# Mutating a minibinder against a Cypionkella metallophosphoesterase

The starting design was a 63-residue minibinder that laid two helices against a metallophosphoesterase from Cypionkella sp. All structures and outcomes here are predictions, with no affinity measurements behind them.

Target sequence: MMQWFTADCHFGHFNVIPSCGRPFSDVAEMNAHMLDAYVARVLSGDDLWVLGDFAIAKTADGGRDVVRDIFRRIPGKKHLILGNHDLPWVKELGWESIDDFKEIKIEGRRVSLSHYPMLTFPGARHGAIQMFGHVHQNWRGSRNSVNVGVDVFDFRPVTLSEVLDRAKLLPVNAHWDEVEPGVTVDGPSISLG

Starting binder: RKLTKEEIQKLLNIADDYSEYLYEELEIAKKTGKNPFYTEEELEQMIEEVEEYLDILEELYKQ

Predicted complex (target, then binder):
Amino acid sequence: MMQWFTADCHFGHFNVIPSCGRPFSDVAEMNAHMLDAYVARVLSGDDLWVLGDFAIAKTADGGRDVVRDIFRRIPGKKHLILGNHDLPWVKELGWESIDDFKEIKIEGRRVSLSHYPMLTFPGARHGAIQMFGHVHQNWRGSRNSVNVGVDVFDFRPVTLSEVLDRAKLLPVNAHWDEVEPGVTVDGPSISLG
Amino acid sequence: RKLTKEEIQKLLNIADDYSEYLYEELEIAKKTGKNPFYTEEELEQMIEEVEEYLDILEELYKQ
């Protein structure tokens, strides 16, 4: 059974397309593309962690019913970590769990799940990783704290292994020495000969 | 005069932000029975109006 991570889907939301430069002509294309990507990866026995901002849709245009159908069609046990745009109708979709913050453990590694990026988090000194969303295409994160939003992962969910592969390419957080003093973190090696 | 796509996008951002604000205020009003400025019915009508503006702006953007 796999653990999958994603954030900031914004199913049903027209304005996210131009505002985040998403490569879709309209909401229907965006919704279908992401749904197909999720169905292609997530299996019925897996867990899918959505780190907030799942959907934004108008009351009157049927968009919420479209999102409800999308939610049912995404396989696996779906877990929501609340974001700033997750209105009551989103919370009522039938999530396996809803939290503001969650720590899980995958093969001995501690993983902190939050909608917002964190400068430090439980186990940061000992190899834990944080996953977040919210910032969309603006920032991919840092060595130990990684943006898992759809805007930086090709509009698809990712595994811990894929997150760790991304993290190896990211710089150390600029405040790391201040929030976790005395802890060396492998960063991109820029040899200043 | 004809609006540019950039101008329409800015109006979409304004209307989206206002819509979000109205939905948050409506949730508070339903939970507490109070809003110092608007009734639930007024908020629902304002939401309907801003969603109509969003529809118009979305169509203009697509042209």
């Amino acid at each position: 059974m796999m653990q999958w991570f994603t954030a900031d889907c914004h199913f049903g939301h027209f304005n996210v397309i131009p505002s985040c430069g998403r490569p879709f002509s309209d909401v229907a294309e965006m919704n279908a593309h992401m749904l197909d990507a999720y169905v292609a990866r997530v299996l019925s026995g897996d867990d899918l962690w959505v780190l907030g901002d799942f959907a934004i849709a108008k009351t009157a245009d049927g968009g919420r019913d479209v999102v409800r159908d999308i939610f049912r069609r995404i396989p696996g046990k779906k877990h929501l970590i609340l974001g700033n745009h997750d209105l009551p109708w989103v919370k009522e979709l039938g999530w396996e769990s809803i939290d503001d913050f969650k720590e899980i453990k995958i093969e001995g590694r501690r993983v902190s799940l939050s909608h917002y990026p964190m400068l430090t988090f439980p186990g940061a000194r000992h190899g834990a990783i944080q996953m977040f969303g919210h910032v969309h295409q603006n920032w991919r994160g840092s060595r130990n704290s990684v943006n898992v939003g759809v805007d930086v992962f090709d509009f698809r969910p990712v595994t811990l292994s894929e997150v760790l592969d991304r993290a190896k390419l990211l710089p150390v957080n600029a405040h790391w020495d201040e929030v976790e003093p005395g802890v060396t973190v492998d960063g991109p090696s820029i040899s200043l000969g | 005069r004809k609006l540019t796509k950039e101008e329409i996008q800015k109006l979409l951002n304004i209307a989206d932000d206002y819509s979000e604000y109205l939905y948050e205020e409506l949730e508070i009003a339903k939970k507490t029975g109070k809003n110092p400025f608007y009734t639930e019915e007024e908020l629902e009508q304002m939401i309907e109006e801003v969603e109509e503006y969003l529809d118009i702006l979305e169509e203009l953007y697509k042209q």

Along the binder's first helix, Q9 and L12 rested on target P18 and F14. Binder N13, D16 and E20 made hydrogen bonds among target H13, N15 and H85. Farther along, binder Y23 hydrogen-bonded to target T59 and R64 and lay against L87, while binder E27 met target P88.

On the second helix, binder E51, L54, D55 and E58 surrounded target K58, and binder E58, Y61 and K62 leaned on target F14. Each mutant was made from the best design so far, the incumbent, and compared with it. Mutations always refer to binder residues.

## E24Q/E51D/K62L

E24Q/E51D/K62L appeared inconsequential for predicted binding, and the starting design remained the incumbent. Binder position 24 only grazed target N84 with either side chain, and L62 lay against target F14 as the lysine had. Aspartate is one carbon shorter than glutamate, and D51 still met target K58 but lost the hydrogen bond to the T59 backbone. Binder Y61 also lost contact with target P18. These losses either mattered little or were offset.

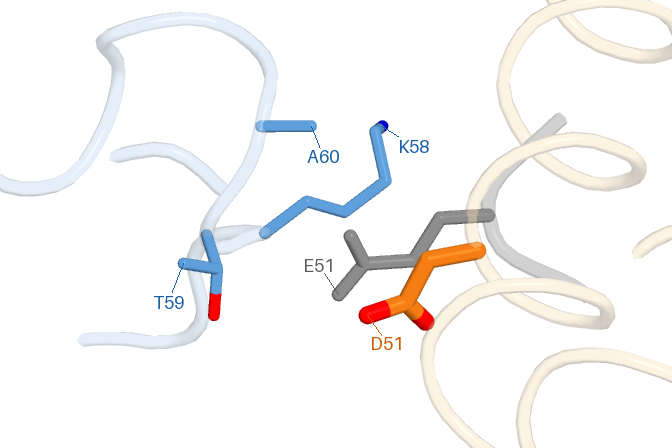
E51D beside target K58, T59 and A60, with the old side chain in gray, the new one in orange and target residues in blue. Here and below, any dashes link polar atoms that lie close in one sampled model; a bond that most other predictions lack is treated as absent in the text.

## N13T

With N13T swapped in, the design ended up a stronger predicted binder and became the incumbent. Binder T13 hydrogen-bonded to target N15 just as the asparagine had, while binder D16 lost its own bond to N15. The contacts therefore did not explain the gain, although the mutation was made alone and could take the credit.

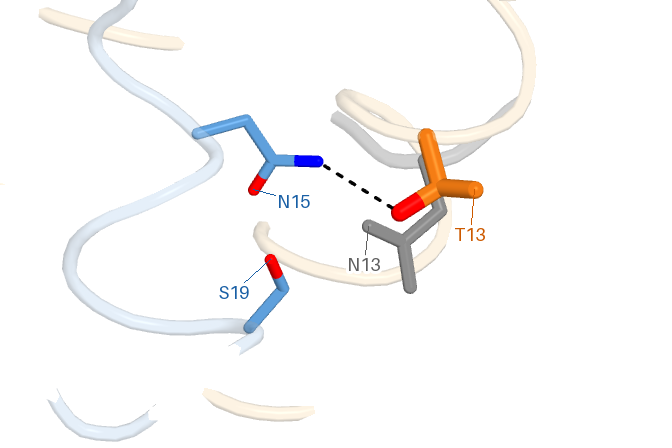
N13T with target N15 and S19.

## L12N

Against the target, the L12N mutant was predicted to perform far worse than the incumbent and was discarded. Binder L12 had nestled against target F14 and N15, whereas the mutant could not be placed reliably on the target at all. Asparagine is close to leucine in size, but its amide needs hydrogen-bond partners that a phenyl ring cannot readily supply. The likely lesson was that this position needed a nonpolar side chain.

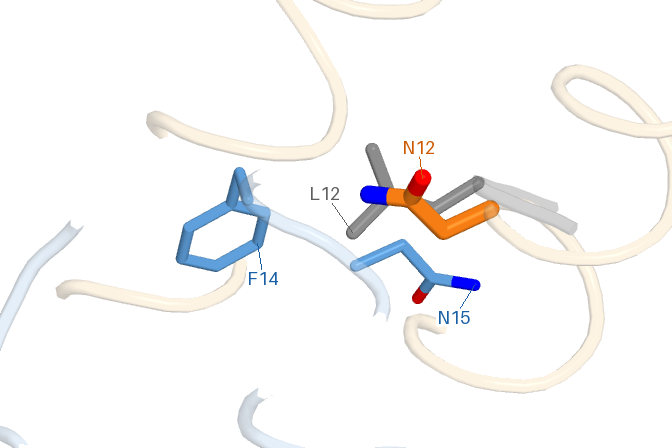
L12N with target F14 and N15.

## Q9L/L12M/D55S

The Q9L/L12M/D55S mutant, built from the incumbent, was computed to be neither stronger nor weaker and was not kept. Binder L9 retained contact with target P18 but gave up the glutamine's hydrogen bond to N15 and its contact with S19. Binder D16 regained its bond to target N15, and M12 still covered target F14, though no longer N15.

D55S removed a salt bridge to target K58, but also removed a negative charge from near target D61. Losing an attraction along with a repulsion may have been an even trade.

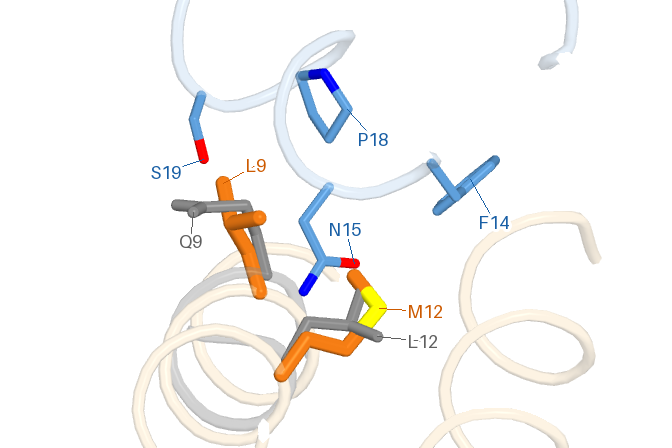
Q9L and L12M with target F14, N15, P18 and S19.

## Q9L/Y23E/D55S

Q9L/Y23E/D55S appeared beneficial to predicted binding, and all three mutations were carried forward. Binder Y23 had hydrogen-bonded to target T59 and R64. E23 instead formed a salt bridge with R64 while still lying against L87. Binder E51 gained a hydrogen bond to target T59, and binder D16 one to target N15. Binder L9 touched target P18 and S19, and S55 only skimmed target K58.

Q9L and D55S had also been in the preceding, neutral mutant, so pairing a carboxylate with the target's arginine was the most plausible source of the gain. Y23E was never tried alone, however.

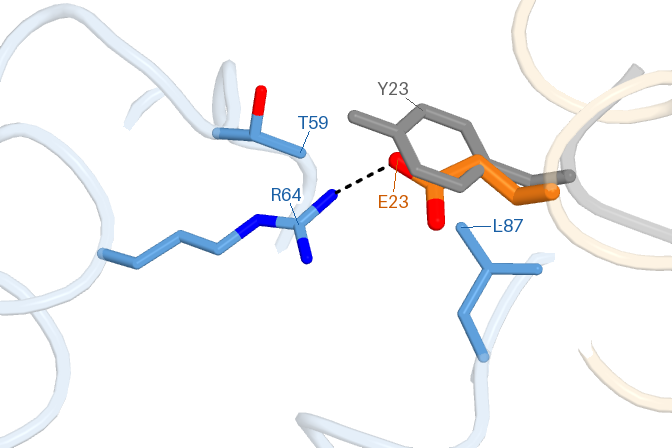
Y23E with target T59, R64 and L87.

## L12M

Swapping in L12M alone left predicted binding about where it was, so the incumbent kept its leucine. Both side chains rested on target F14. Methionine is unbranched and more flexible but still hydrophobic, and its tolerance here, set beside L12N, suggested that nonpolar character mattered more than exact shape.

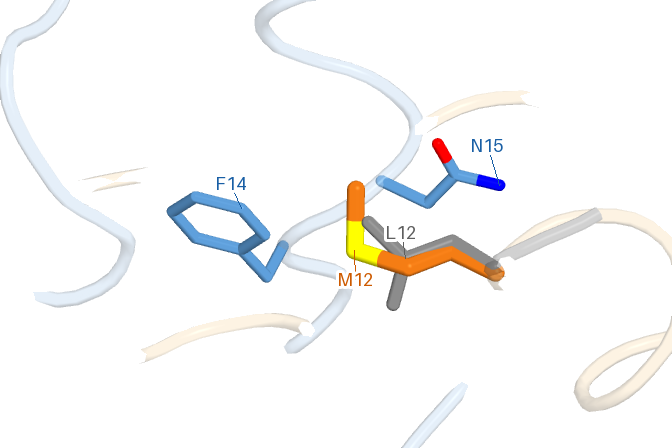
L12M with target F14 and N15.

## T13S

The T13S mutant was predicted to perform on par with the incumbent, and threonine stayed. By now binder T13 only brushed target N15, and serine did the same. Binder L9 slipped away from target S19 without evident cost. Serine keeps threonine's hydroxyl and lacks its methyl, so the methyl seemed to contribute little.

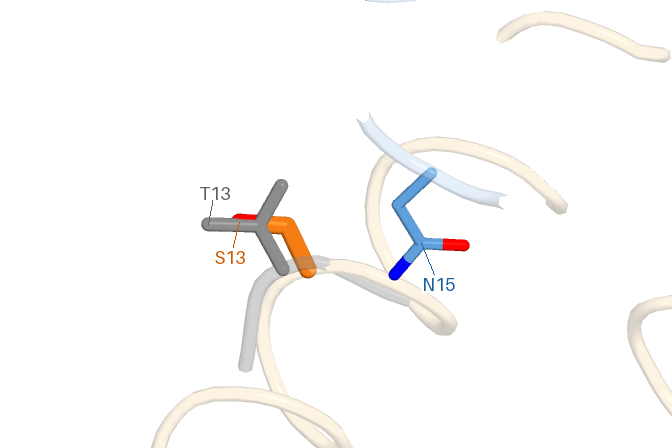
T13S with target N15.

## L12M/D16E/F37D

Made from the same incumbent, L12M/D16E/F37D was the stronger predicted binder and took its place. Binder E16 kept the aspartate's hydrogen bonds to target H13 and N15 and also lay snugly against both, presumably thanks to its extra carbon. Binder M12 reached target N15 as well as F14, while L9 lost target S19. Binder position 37, in the loop, made no lasting contact with the target before or after.

Since L12M alone had been neutral, D16E offered the most direct explanation, though an indirect effect of F37D or of the combination remained possible.

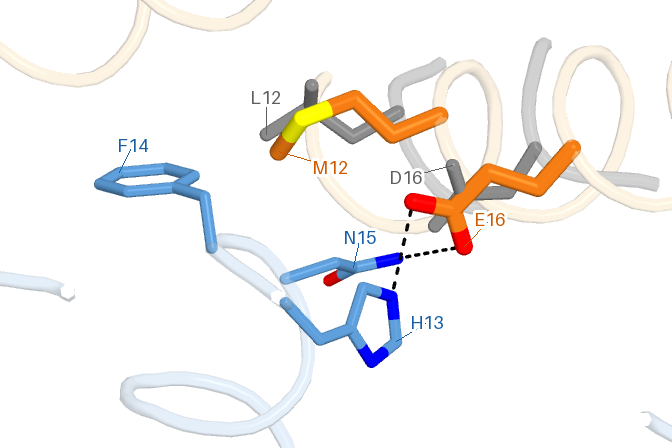
D16E and L12M with target H13, F14 and N15.

## A15S

A15S appeared to make no real difference to predicted binding and was not retained. Although binder position 15 sat in the first helix close to interface residues, neither alanine nor serine engaged the target consistently. The added hydroxyl apparently had nothing there to bond to.

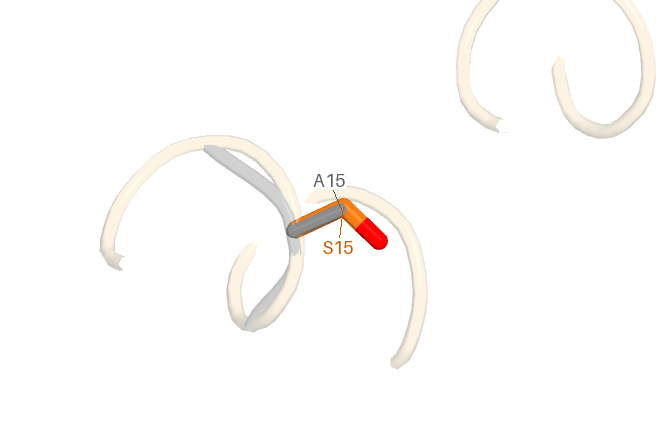
A15S, with no target residue close enough to be drawn.

## E27I/E51F/Y61S

With E27I/E51F/Y61S swapped in, the design ended up a far weaker predicted binder, with no dependable placement on the target, and was dropped. Binder E27 had touched target P88, near the like-charged E92. Binder E51 had lain along target K58 and T59, hydrogen-bonding to T59 and to the backbone of T59 and A60. Binder Y61 had covered target F14 and P18.

Phenylalanine could not make the glutamate's hydrogen bonds, and serine offered little of the tyrosine's surface. Either loss could have been costly, but the three mutations could not be separated.

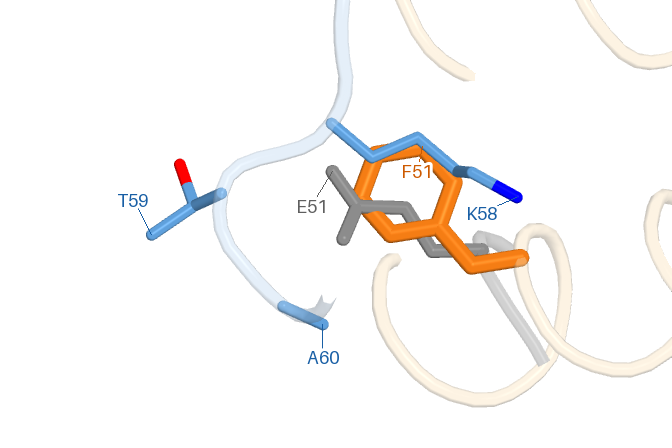
E51F with target K58, T59 and A60.

## L9D/E20R/E51L

Against the target, L9D/E20R/E51L was computed to do far worse than the incumbent and was rejected. Again the binding arrangement was too uncertain to read new contacts from. L9D put a charge where leucine had met the nonpolar ring of target P18. E20R placed a longer, oppositely charged side chain where glutamate had hydrogen-bonded to target H85 and touched L87. E51L removed the polar group that had engaged the target's T59 and A60.

This mutant and the previous one both made position 51 hydrophobic, which cast suspicion on that change without proving it responsible.

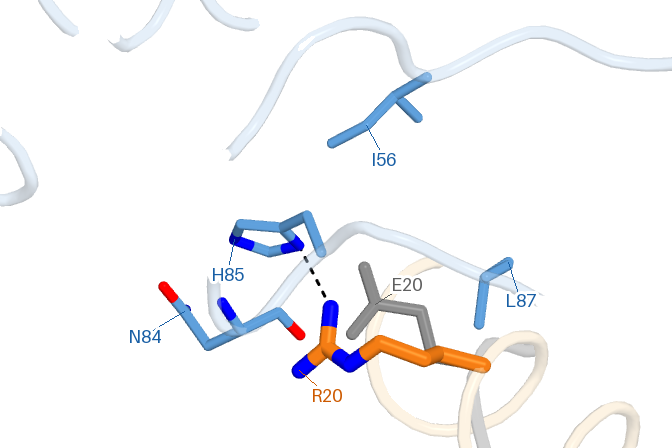
E20R with target I56, N84, H85 and L87.

## L9Q

L9Q restored a starting residue to the incumbent, giving a mutant predicted to be neither stronger nor weaker, so leucine stayed. Binder Q9 kept the contact with target P18, added one with S19 and hydrogen-bonded to N15. More contacts did not bring a better outcome, perhaps because a hydrogen bond at the edge of an interface largely replaces one to water.

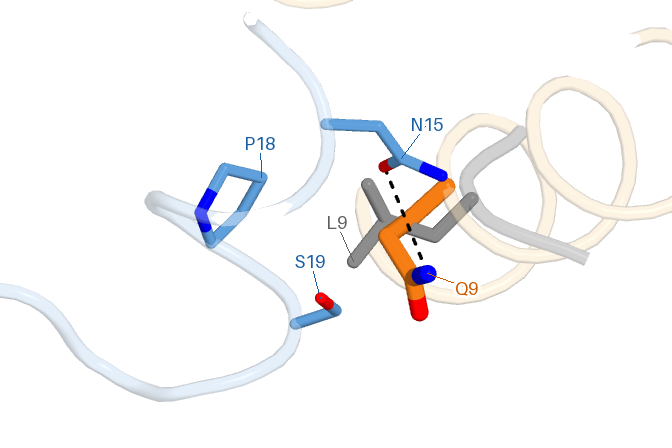
L9Q with target N15, P18 and S19.

## L54I

L54I appeared to benefit predicted binding and was carried forward. In the incumbent, binder L54 made only glancing contact with target K58, whereas I54 settled against it. Isoleucine has the same atoms as leucine but branches nearer the backbone, which probably gave a closer fit. A lysine offers a hydrocarbon stalk for such contact as well as a charged tip.

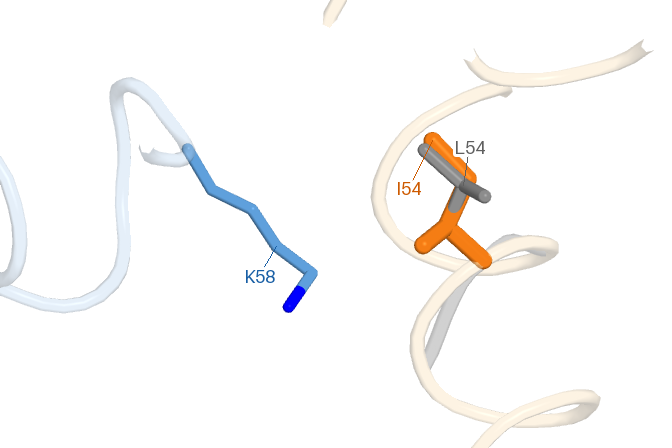
L54I with target K58.

## E24R/E27H/E51Q

Swapping in E24R/E27H/E51Q gave a stronger predicted binder and a new incumbent. Binder E24 had scarcely reached target L87, but R24 lay against it and hydrogen-bonded to the backbone of target N84, as suits a long side chain ending in hydrogen-bond donors. Binder H27 kept the contact with target P88. Binder Q51 lost the bond to the target's A60 backbone but held its bonds to T59 and its fit along K58 and T59.

The new contacts of R24 were an appealing explanation, though no mutation was isolated. The result did show that position 51 could do without a negative charge.

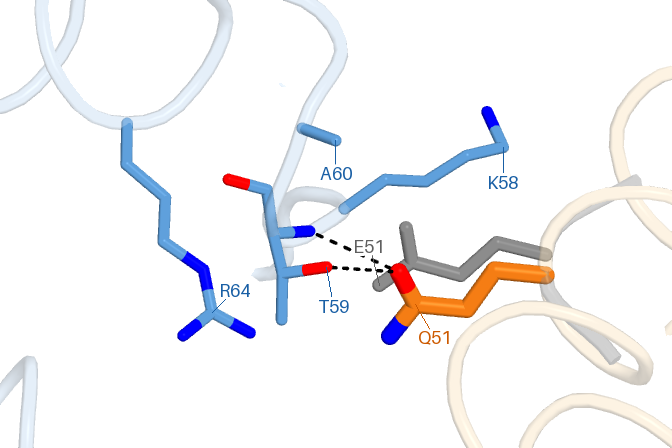
E51Q with target K58, T59, A60 and R64.

## E20Q/H27V/S55R

The E20Q/H27V/S55R mutant was predicted to perform worse than the incumbent and was set aside. The contacts did not show why: binder Q20 still hydrogen-bonded to target H85 and touched L87, V27 still met target P88, and R55 hardly reached target K58. Charge may have mattered, since E20Q removed a carboxylate beside a histidine and S55R put a positive charge near a lysine.

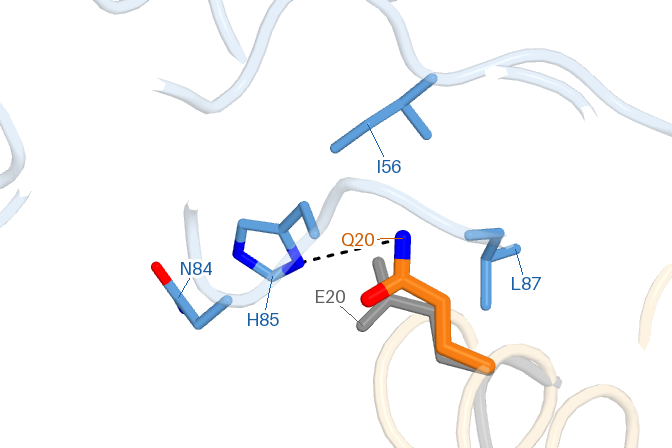
E20Q with target I56, N84, H85 and L87.

## The final design

The best design was the incumbent established by E24R/E27H/E51Q, which also carried Q9L, L12M, N13T, D16E, Y23E, F37D, L54I and D55S. It was predicted to bind far better than the starting design, with a confidently modelled interface.

Final binder: RKLTKEEILKLMTIAEDYSEYLERELHIAKKTGKNPDYTEEELEQMIEEVQEYISILEELYKQ

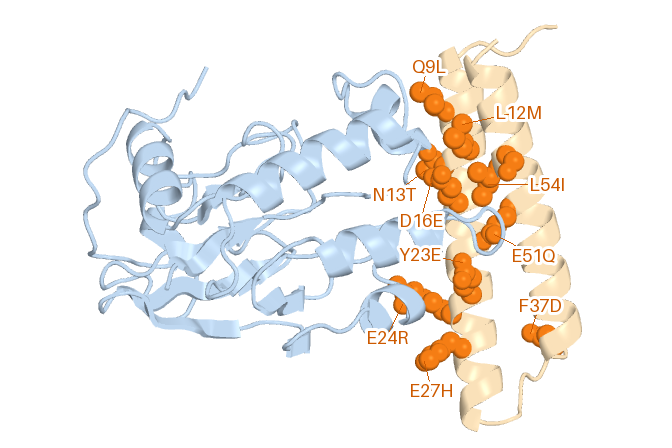
The whole final complex, with the target in pale blue, the binder in pale orange and side chains that differ from the start as orange spheres.

## What this target wants from a binder

The predictions favored nonpolar cover for target F14. Leucine or methionine served at binder position 12, joined on F14 by binder E58, Y61 and K62. Beside target P18, binder position 9 accepted leucine or glutamine, and near target N15, position 13 did well with threonine or serine.

The rest of the first helix favored long polar side chains: glutamate at 16 for target H13 and N15, at 20 for H85 and at 23 for R64, with arginine at 24 reaching the N84 backbone and histidine at 27 meeting P88. Support for these came from combined mutations and modelled contacts.

Around target K58, the predictions favored isoleucine at binder position 54 and a hydrogen-bonding glutamine or glutamate at 51 to engage target T59. Binder E58 kept its salt bridge to K58, while the one from position 55 was dispensable.

The clearest thing to avoid was asparagine at binder position 12. Hydrophobic residues at 51, serine at 61, aspartate at 9, loss of the glutamate at 20, isoleucine or valine at 27 and arginine at 55 also warranted caution, though each appeared only alongside other mutations in designs predicted to bind worse.